# A nanobody against a FlgN family protein from Thermodesulfobium

Target, a FlgN family protein or one domain of it: MKLLDDAVDILEQEKDILIADDVKGLVEITQKKEKVFKLLENALKNRRFLPSEKKEVLSRLEEIKKLNERNMHLLSVAKALNEYTLKICGIPMLEGKPIQNFSFEAKI

Starting nanobody, numbered sequentially along the chain: DVQLQASGGGSVQAGGSLRLSCVASQNVFSFISLGWYRQVPGSQRERVALIGRSGTVYAGSVEGRFTISRDNAKNSIYLQMNNLKPEDSAVYYCRAYDIGSYWGQGTQVTVSS

The site spans two helical stretches of the target and the loop between them, and is rich in acids: D9, D16, D22 and E28. The nanobody's CDR1 lies against target Q13, E28, I29 and K32. CDR2 covers the region around the loop, CDR3 reaches target D9, I10, Q13 and K32, and framework R47 pairs with target D16. Every effect rests on a computed assessment of a predicted structure, and nothing is measured. Each variant is built on the best design so far, the incumbent.

1. Grafting G55→K and V57→L onto CDR2 improves the predicted grip on the target. G55 only grazes target A20 and D22, whereas lysine lies along A20, D21 and D22, bringing a positive charge to an acidic loop. L57 keeps valine's contacts with target I19 and A20. The credit cannot be divided here, and the pair becomes the incumbent.

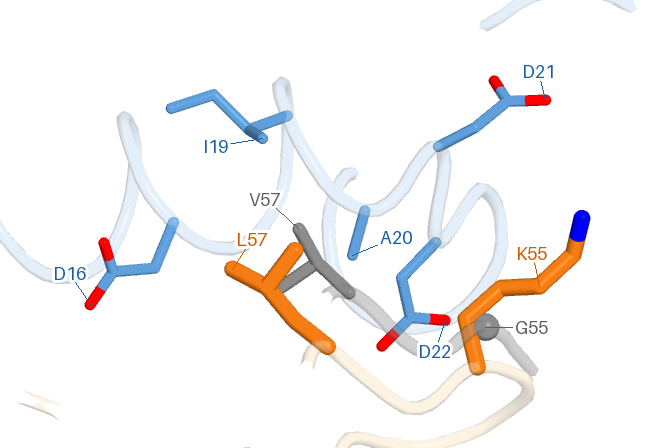
G55→K and V57→L near target I19, A20, D21 and D22, with old side chains gray, new ones orange and target residues blue. These views use one predicted model apiece and draw its polar contacts as dashes; a bond that most other predictions lack is treated as absent in the text.

2. The R53→F variant, in CDR2, shows essentially unchanged predicted binding. Phenylalanine gives up the salt bridge to target E28 but keeps the backbone hydrogen bond to D22 and the packing on K24, G25 and E28. Covering this surface may matter more than charge. The incumbent keeps R53.

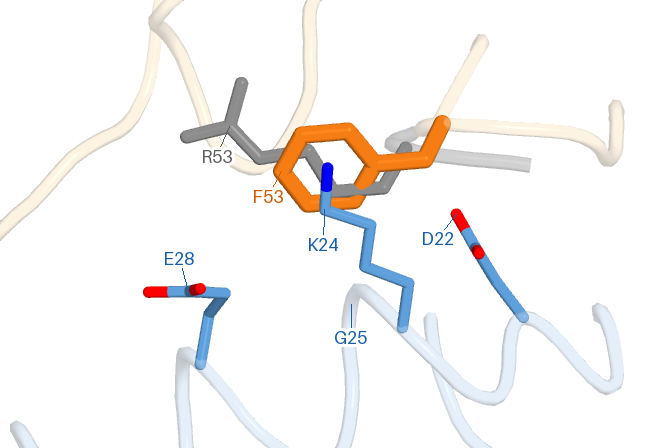
R53→F beside target D22, K24, G25 and E28.

3. The G52→L variant, also in CDR2, should bind far more tightly than the incumbent. Glycine scarcely reaches target D22, while leucine rests on both I17 and D22, probably filling a gap with nonpolar surface. Binder S33 also settles against target Q13, although L57 loses I19. The mutation is carried forward.

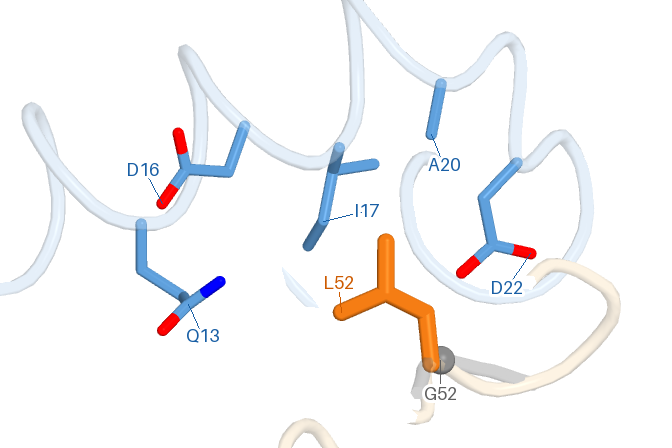
G52→L near target I17 and D22.

4. Together, I32→R in CDR1 and S54→H in CDR2 are predicted to be very harmful to binding. No reliable pose emerges. In the incumbent, I32 packs on target E28, I29 and K32, and the small S54 hydrogen-bonds to D22. Either replacement could disturb that fit, and neither is kept.

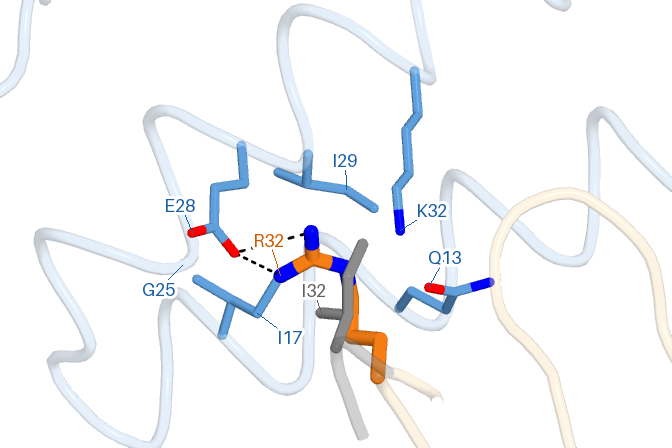
I32→R near target E28, I29 and K32.

5. For the reversion K55→G, the prediction is weaker binding. Glycine makes no lasting contact in place of lysine's packing on target A20, D21 and D22. This isolates a contribution from the lysine side chain, which stays.

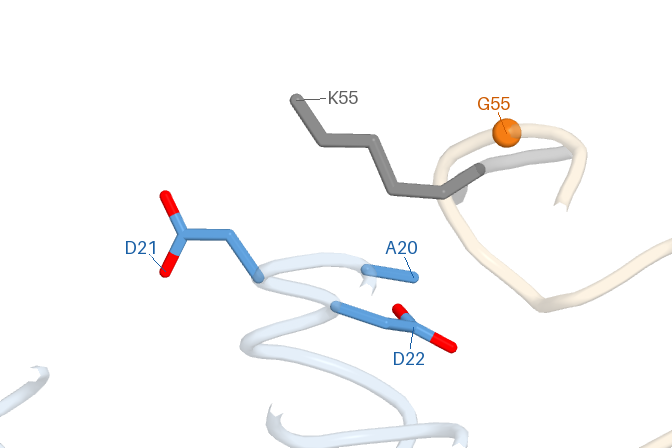
K55→G beside target A20, D21 and D22.

6. Once L52→W is introduced, the predicted interaction weakens sharply. The complex cannot be placed with confidence. The space by target I17 and D22 that suits leucine is probably too small for an indole ring, and L52 remains.

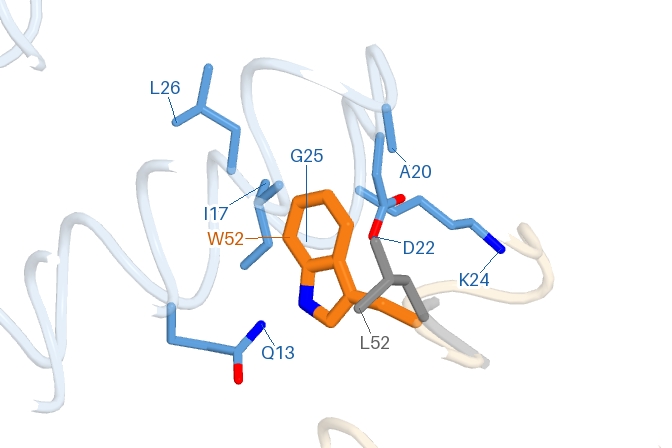
L52→W near target I17 and D22, laid onto the incumbent's pose.

7. Grafting S33→I onto CDR1 greatly loosens the predicted grip. No dependable pose remains. Serine hydrogen-bonds to target Q13, and isoleucine both removes the hydroxyl and adds bulk, either of which could explain the loss. The mutation is dropped.

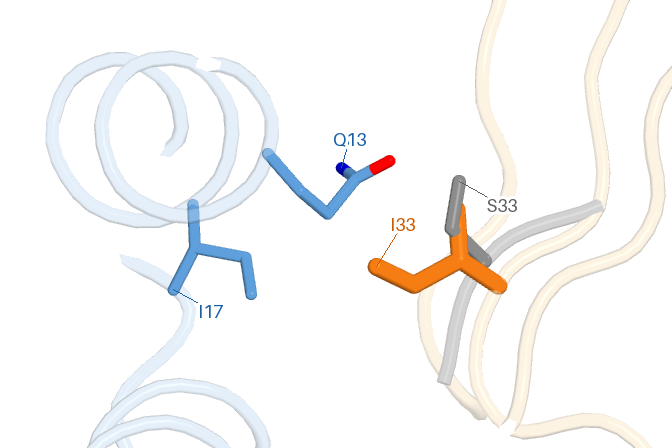
S33→I near target Q13 and I17, laid onto the incumbent's pose.

8. The variant with S54→D and L57→K shows much reduced predicted binding and is discarded. Its pose is uncertain. Aspartate would put an acid beside target D22, where serine makes a hydrogen bond, and lysine would replace leucine's packing on target D16 and A20. Repulsion is plausible but is not isolated.

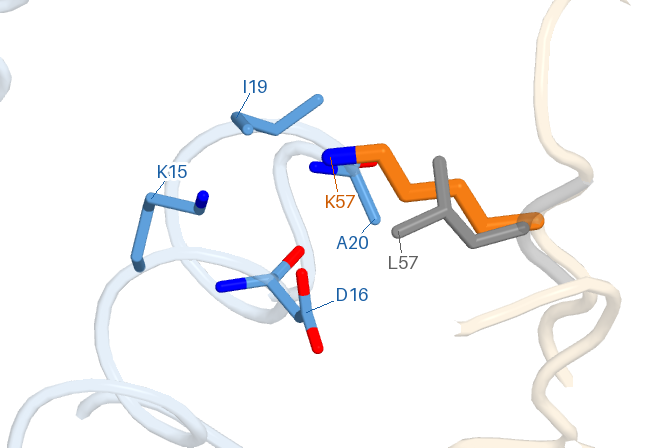
L57→K near target D16, I19 and A20, laid onto the incumbent's pose.

9. The variant with S33→P and, in CDR3, S101→R should bind far less tightly than the incumbent. It finds no convincing pose. Both serines hydrogen-bond to the target, S33 to Q13 and S101 to D9. Proline has no hydroxyl and constrains the backbone, while arginine may be too long despite its complementary charge. Both serines stay.

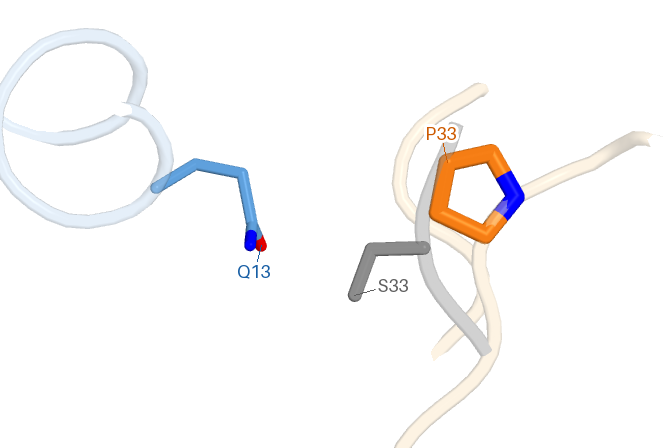
S33→P beside target Q13, laid onto the incumbent's pose.

10. The combination of I32→F and R53→K is predicted to harm binding. F32 still packs on target E28, I29 and K32, and K53 keeps the salt bridge to E28, so their own contacts do not explain the result. Elsewhere, target Q13 loses packing from binder S33 and a hydrogen bond from R95, suggesting a small shift in fit. The incumbent stands.

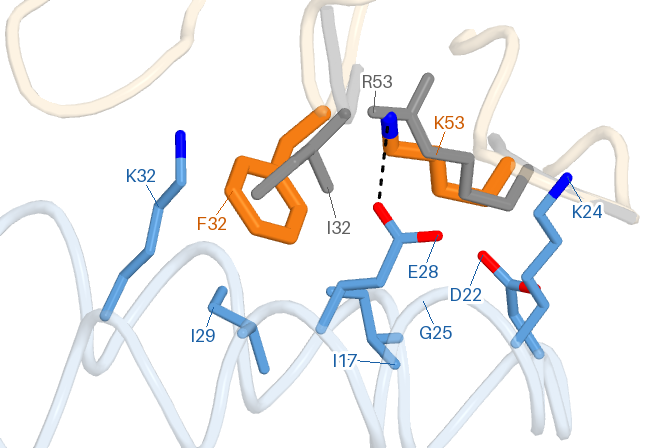
I32→F and R53→K near target K24, G25, E28, I29 and K32.

11. For S33→T with Y97→G in CDR3, the prediction is improved binding. Threonine preserves the hydrogen bond and packing with target Q13, while glycine gives up tyrosine's packing on D9, I10 and Q13. Binder D98 gains a backbone hydrogen bond to Q13 and packing on target K32, and L57 regains I19, though R95 loses its bond to Q13. Removing the ring may let CDR3 settle closer, but threonine could also contribute. The pair becomes the incumbent.

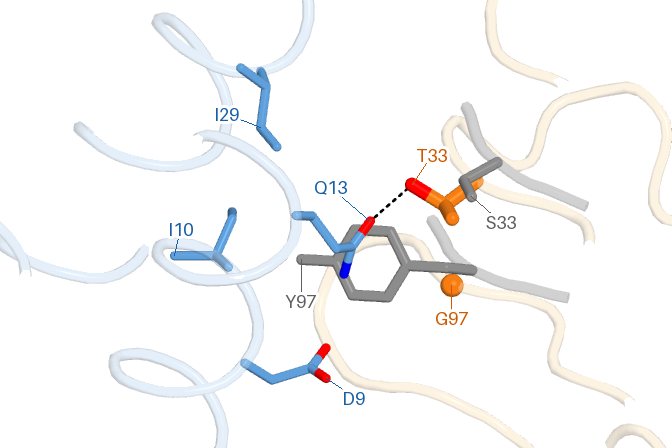
S33→T and Y97→G near target D9, I10, Q13 and I29.

12. Once R53→E and L57→I are introduced, the predicted interaction weakens greatly. No trustworthy pose is found. Glutamate would face target E28 with a like charge, probably a harsher change than the neutral phenylalanine. Isoleucine's branching might also upset the packing on target D16, I19 and A20. Neither is retained.

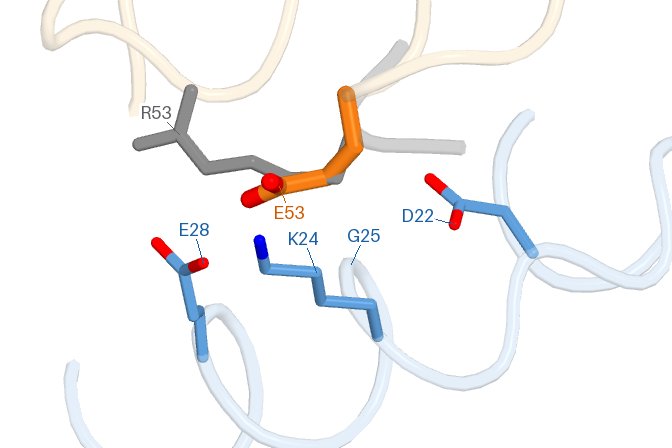
R53→E near target D22, K24 and E28, laid onto the incumbent's pose.

13. Grafting I32→M and G97→S onto the incumbent loosens its predicted grip severely. The flexible methionine fails to hold isoleucine's contacts with target E28, I29 and K32, and serine, like glycine, only brushes Q13. Binder T33 loses its hold on Q13, and D98 its packing on target K32. The damage thus extends beyond the mutated positions, and the pair is dropped.

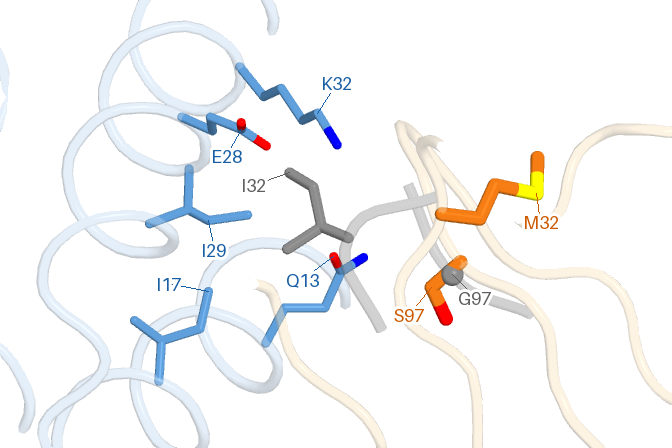
I32→M and G97→S near target Q13, E28, I29 and K32.

14. The CDR3 variant with R95→S and G97→K shows about the same predicted binding. Serine gives up the salt bridge to target D9, but K97 forms one in its place and packs on Q13. The positive charge can apparently come from either position. The incumbent is unchanged.

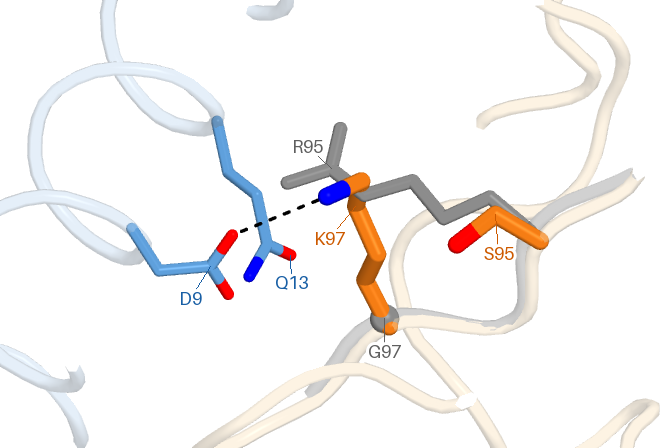
R95→S and G97→K beside target D9 and Q13.

15. The CDR3 variant with G97→S and G100→E should bind much less tightly. Both glycines touch the target only lightly, whereas S97 hydrogen-bonds to D9 and Q13, and E100 forms a salt bridge with target K2. These gains do not explain the outcome. An added acid near target D6 and D9, or lost backbone freedom, might. Both glycines stay.

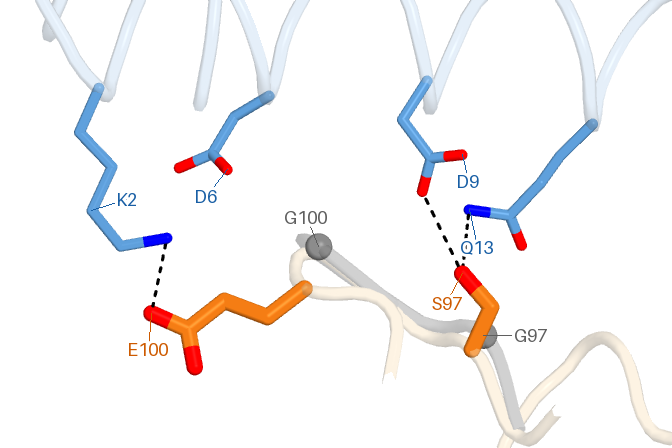
G97→S and G100→E near target K2, D6, D9 and Q13.

16. Together, G97→N and D98→Y are predicted to be strongly harmful to binding. Asparagine adds a hydrogen bond to target D9 and packs on Q13. Tyrosine, however, lacks aspartate's salt bridge to target K32 and its backbone hydrogen bond to Q13. Those losses are a likely cause, though not an isolated one, and the variant is set aside.

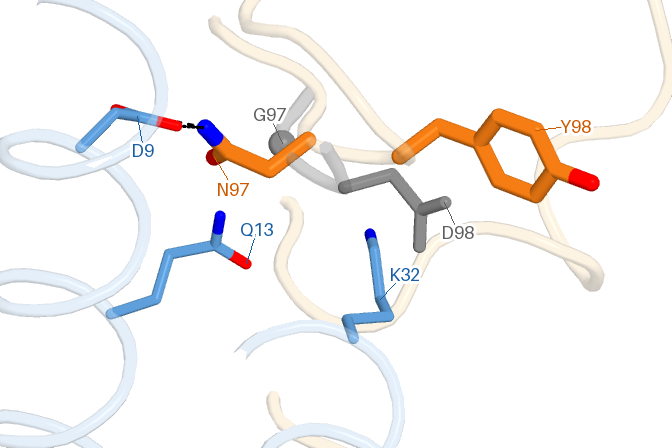
G97→N and D98→Y near target D9, Q13 and K32.

17. For R53→N with K55→S, the prediction is much weaker binding. The pose is unresolved. Two long, basic side chains that cover the target from A20 to E28 become short and neutral, presumably sacrificing both packing and electrostatic attraction. The incumbent keeps both originals.

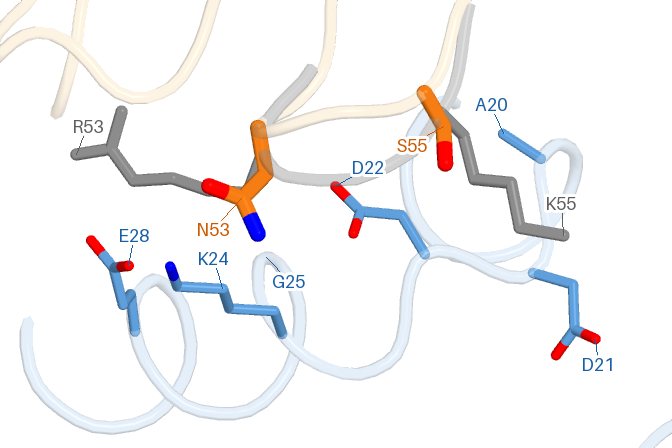
R53→N and K55→S near target A20, D21, D22 and E28, laid onto the incumbent's pose.

18. Once T33→V and G97→Y are introduced, the predicted interaction weakens drastically. No credible pose results. Valine has threonine's shape without the hydroxyl that bonds to target Q13. Earlier incumbents accommodate Y97, which casts suspicion on valine, although tyrosine may fit differently in this setting. Neither is kept.

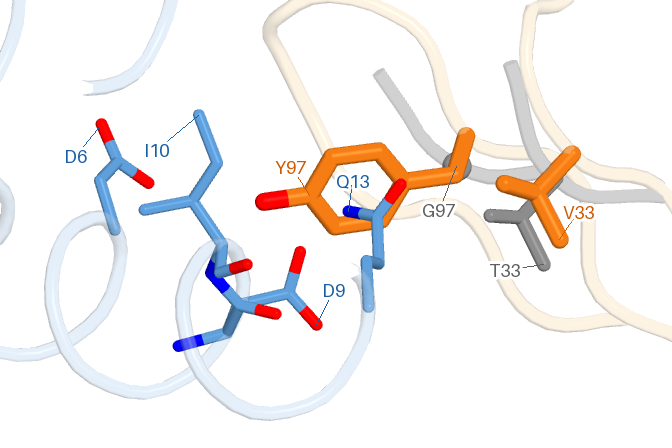
T33→V and G97→Y near target D9, I10 and Q13, laid onto the incumbent's pose.

19. Grafting I32→R alone onto the incumbent greatly loosens its predicted grip. The pose is again unreliable, so this mutation needs no help from S54→H to do damage. Although target E28 is nearby, arginine probably suits the nonpolar I29 and the positive K32 poorly. I32 stays.

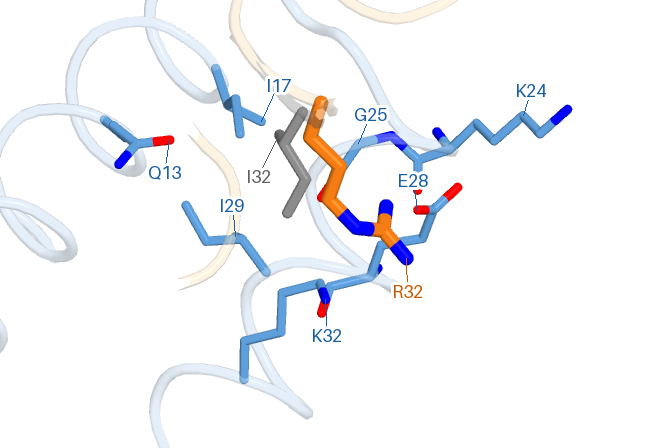
I32→R near target E28, I29 and K32, laid onto the incumbent's pose.

The best design is variant 11, which carries S33→T, G52→L, G55→K, V57→L and Y97→G. Its interface is confidently modelled, and it is predicted to bind far better than the starting nanobody.

Final sequence: DVQLQASGGGSVQAGGSLRLSCVASQNVFSFITLGWYRQVPGSQRERVALILRSKTLYAGSVEGRFTISRDNAKNSIYLQMNNLKPEDSAVYYCRAGDIGSYWGQGTQVTVSS

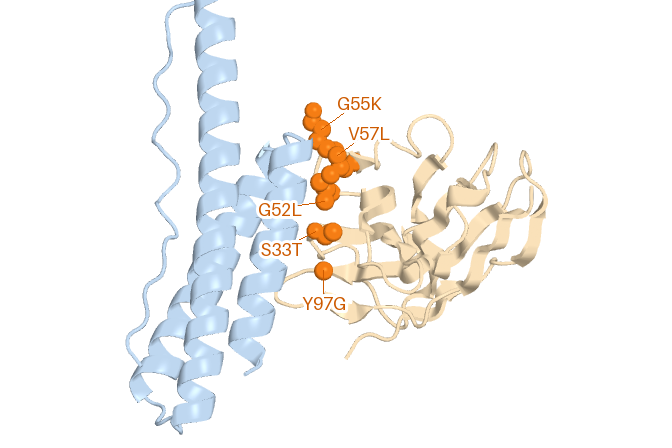
The final complex, with the target pale blue, the binder pale orange and side chains that differ from the start as orange spheres.

The predictions favor a binder that fits closely around the target's acidic loop. In CDR2, this means leucine at 52 against target I17 and D22, lysine at 55 along the loop, serine at 54 bonding to D22, and a large side chain, arginine or phenylalanine, at 53. In CDR1, they favor isoleucine at 32 against target I29 and a small hydroxyl-bearing residue at 33 for target Q13.

In CDR3, the favored arrangement has a positive charge for target D9, aspartate at 98 for target K32 and, with R95 present, glycine at 97. Binder R47, L50 and L57 complete the contact around target D16.

The predictions argue against tryptophan at 52, arginine at 32, nonpolar residues at 33 and glycine at 55. Less certainly, since these changes come only in pairs, they also disfavor new acids facing the target's own.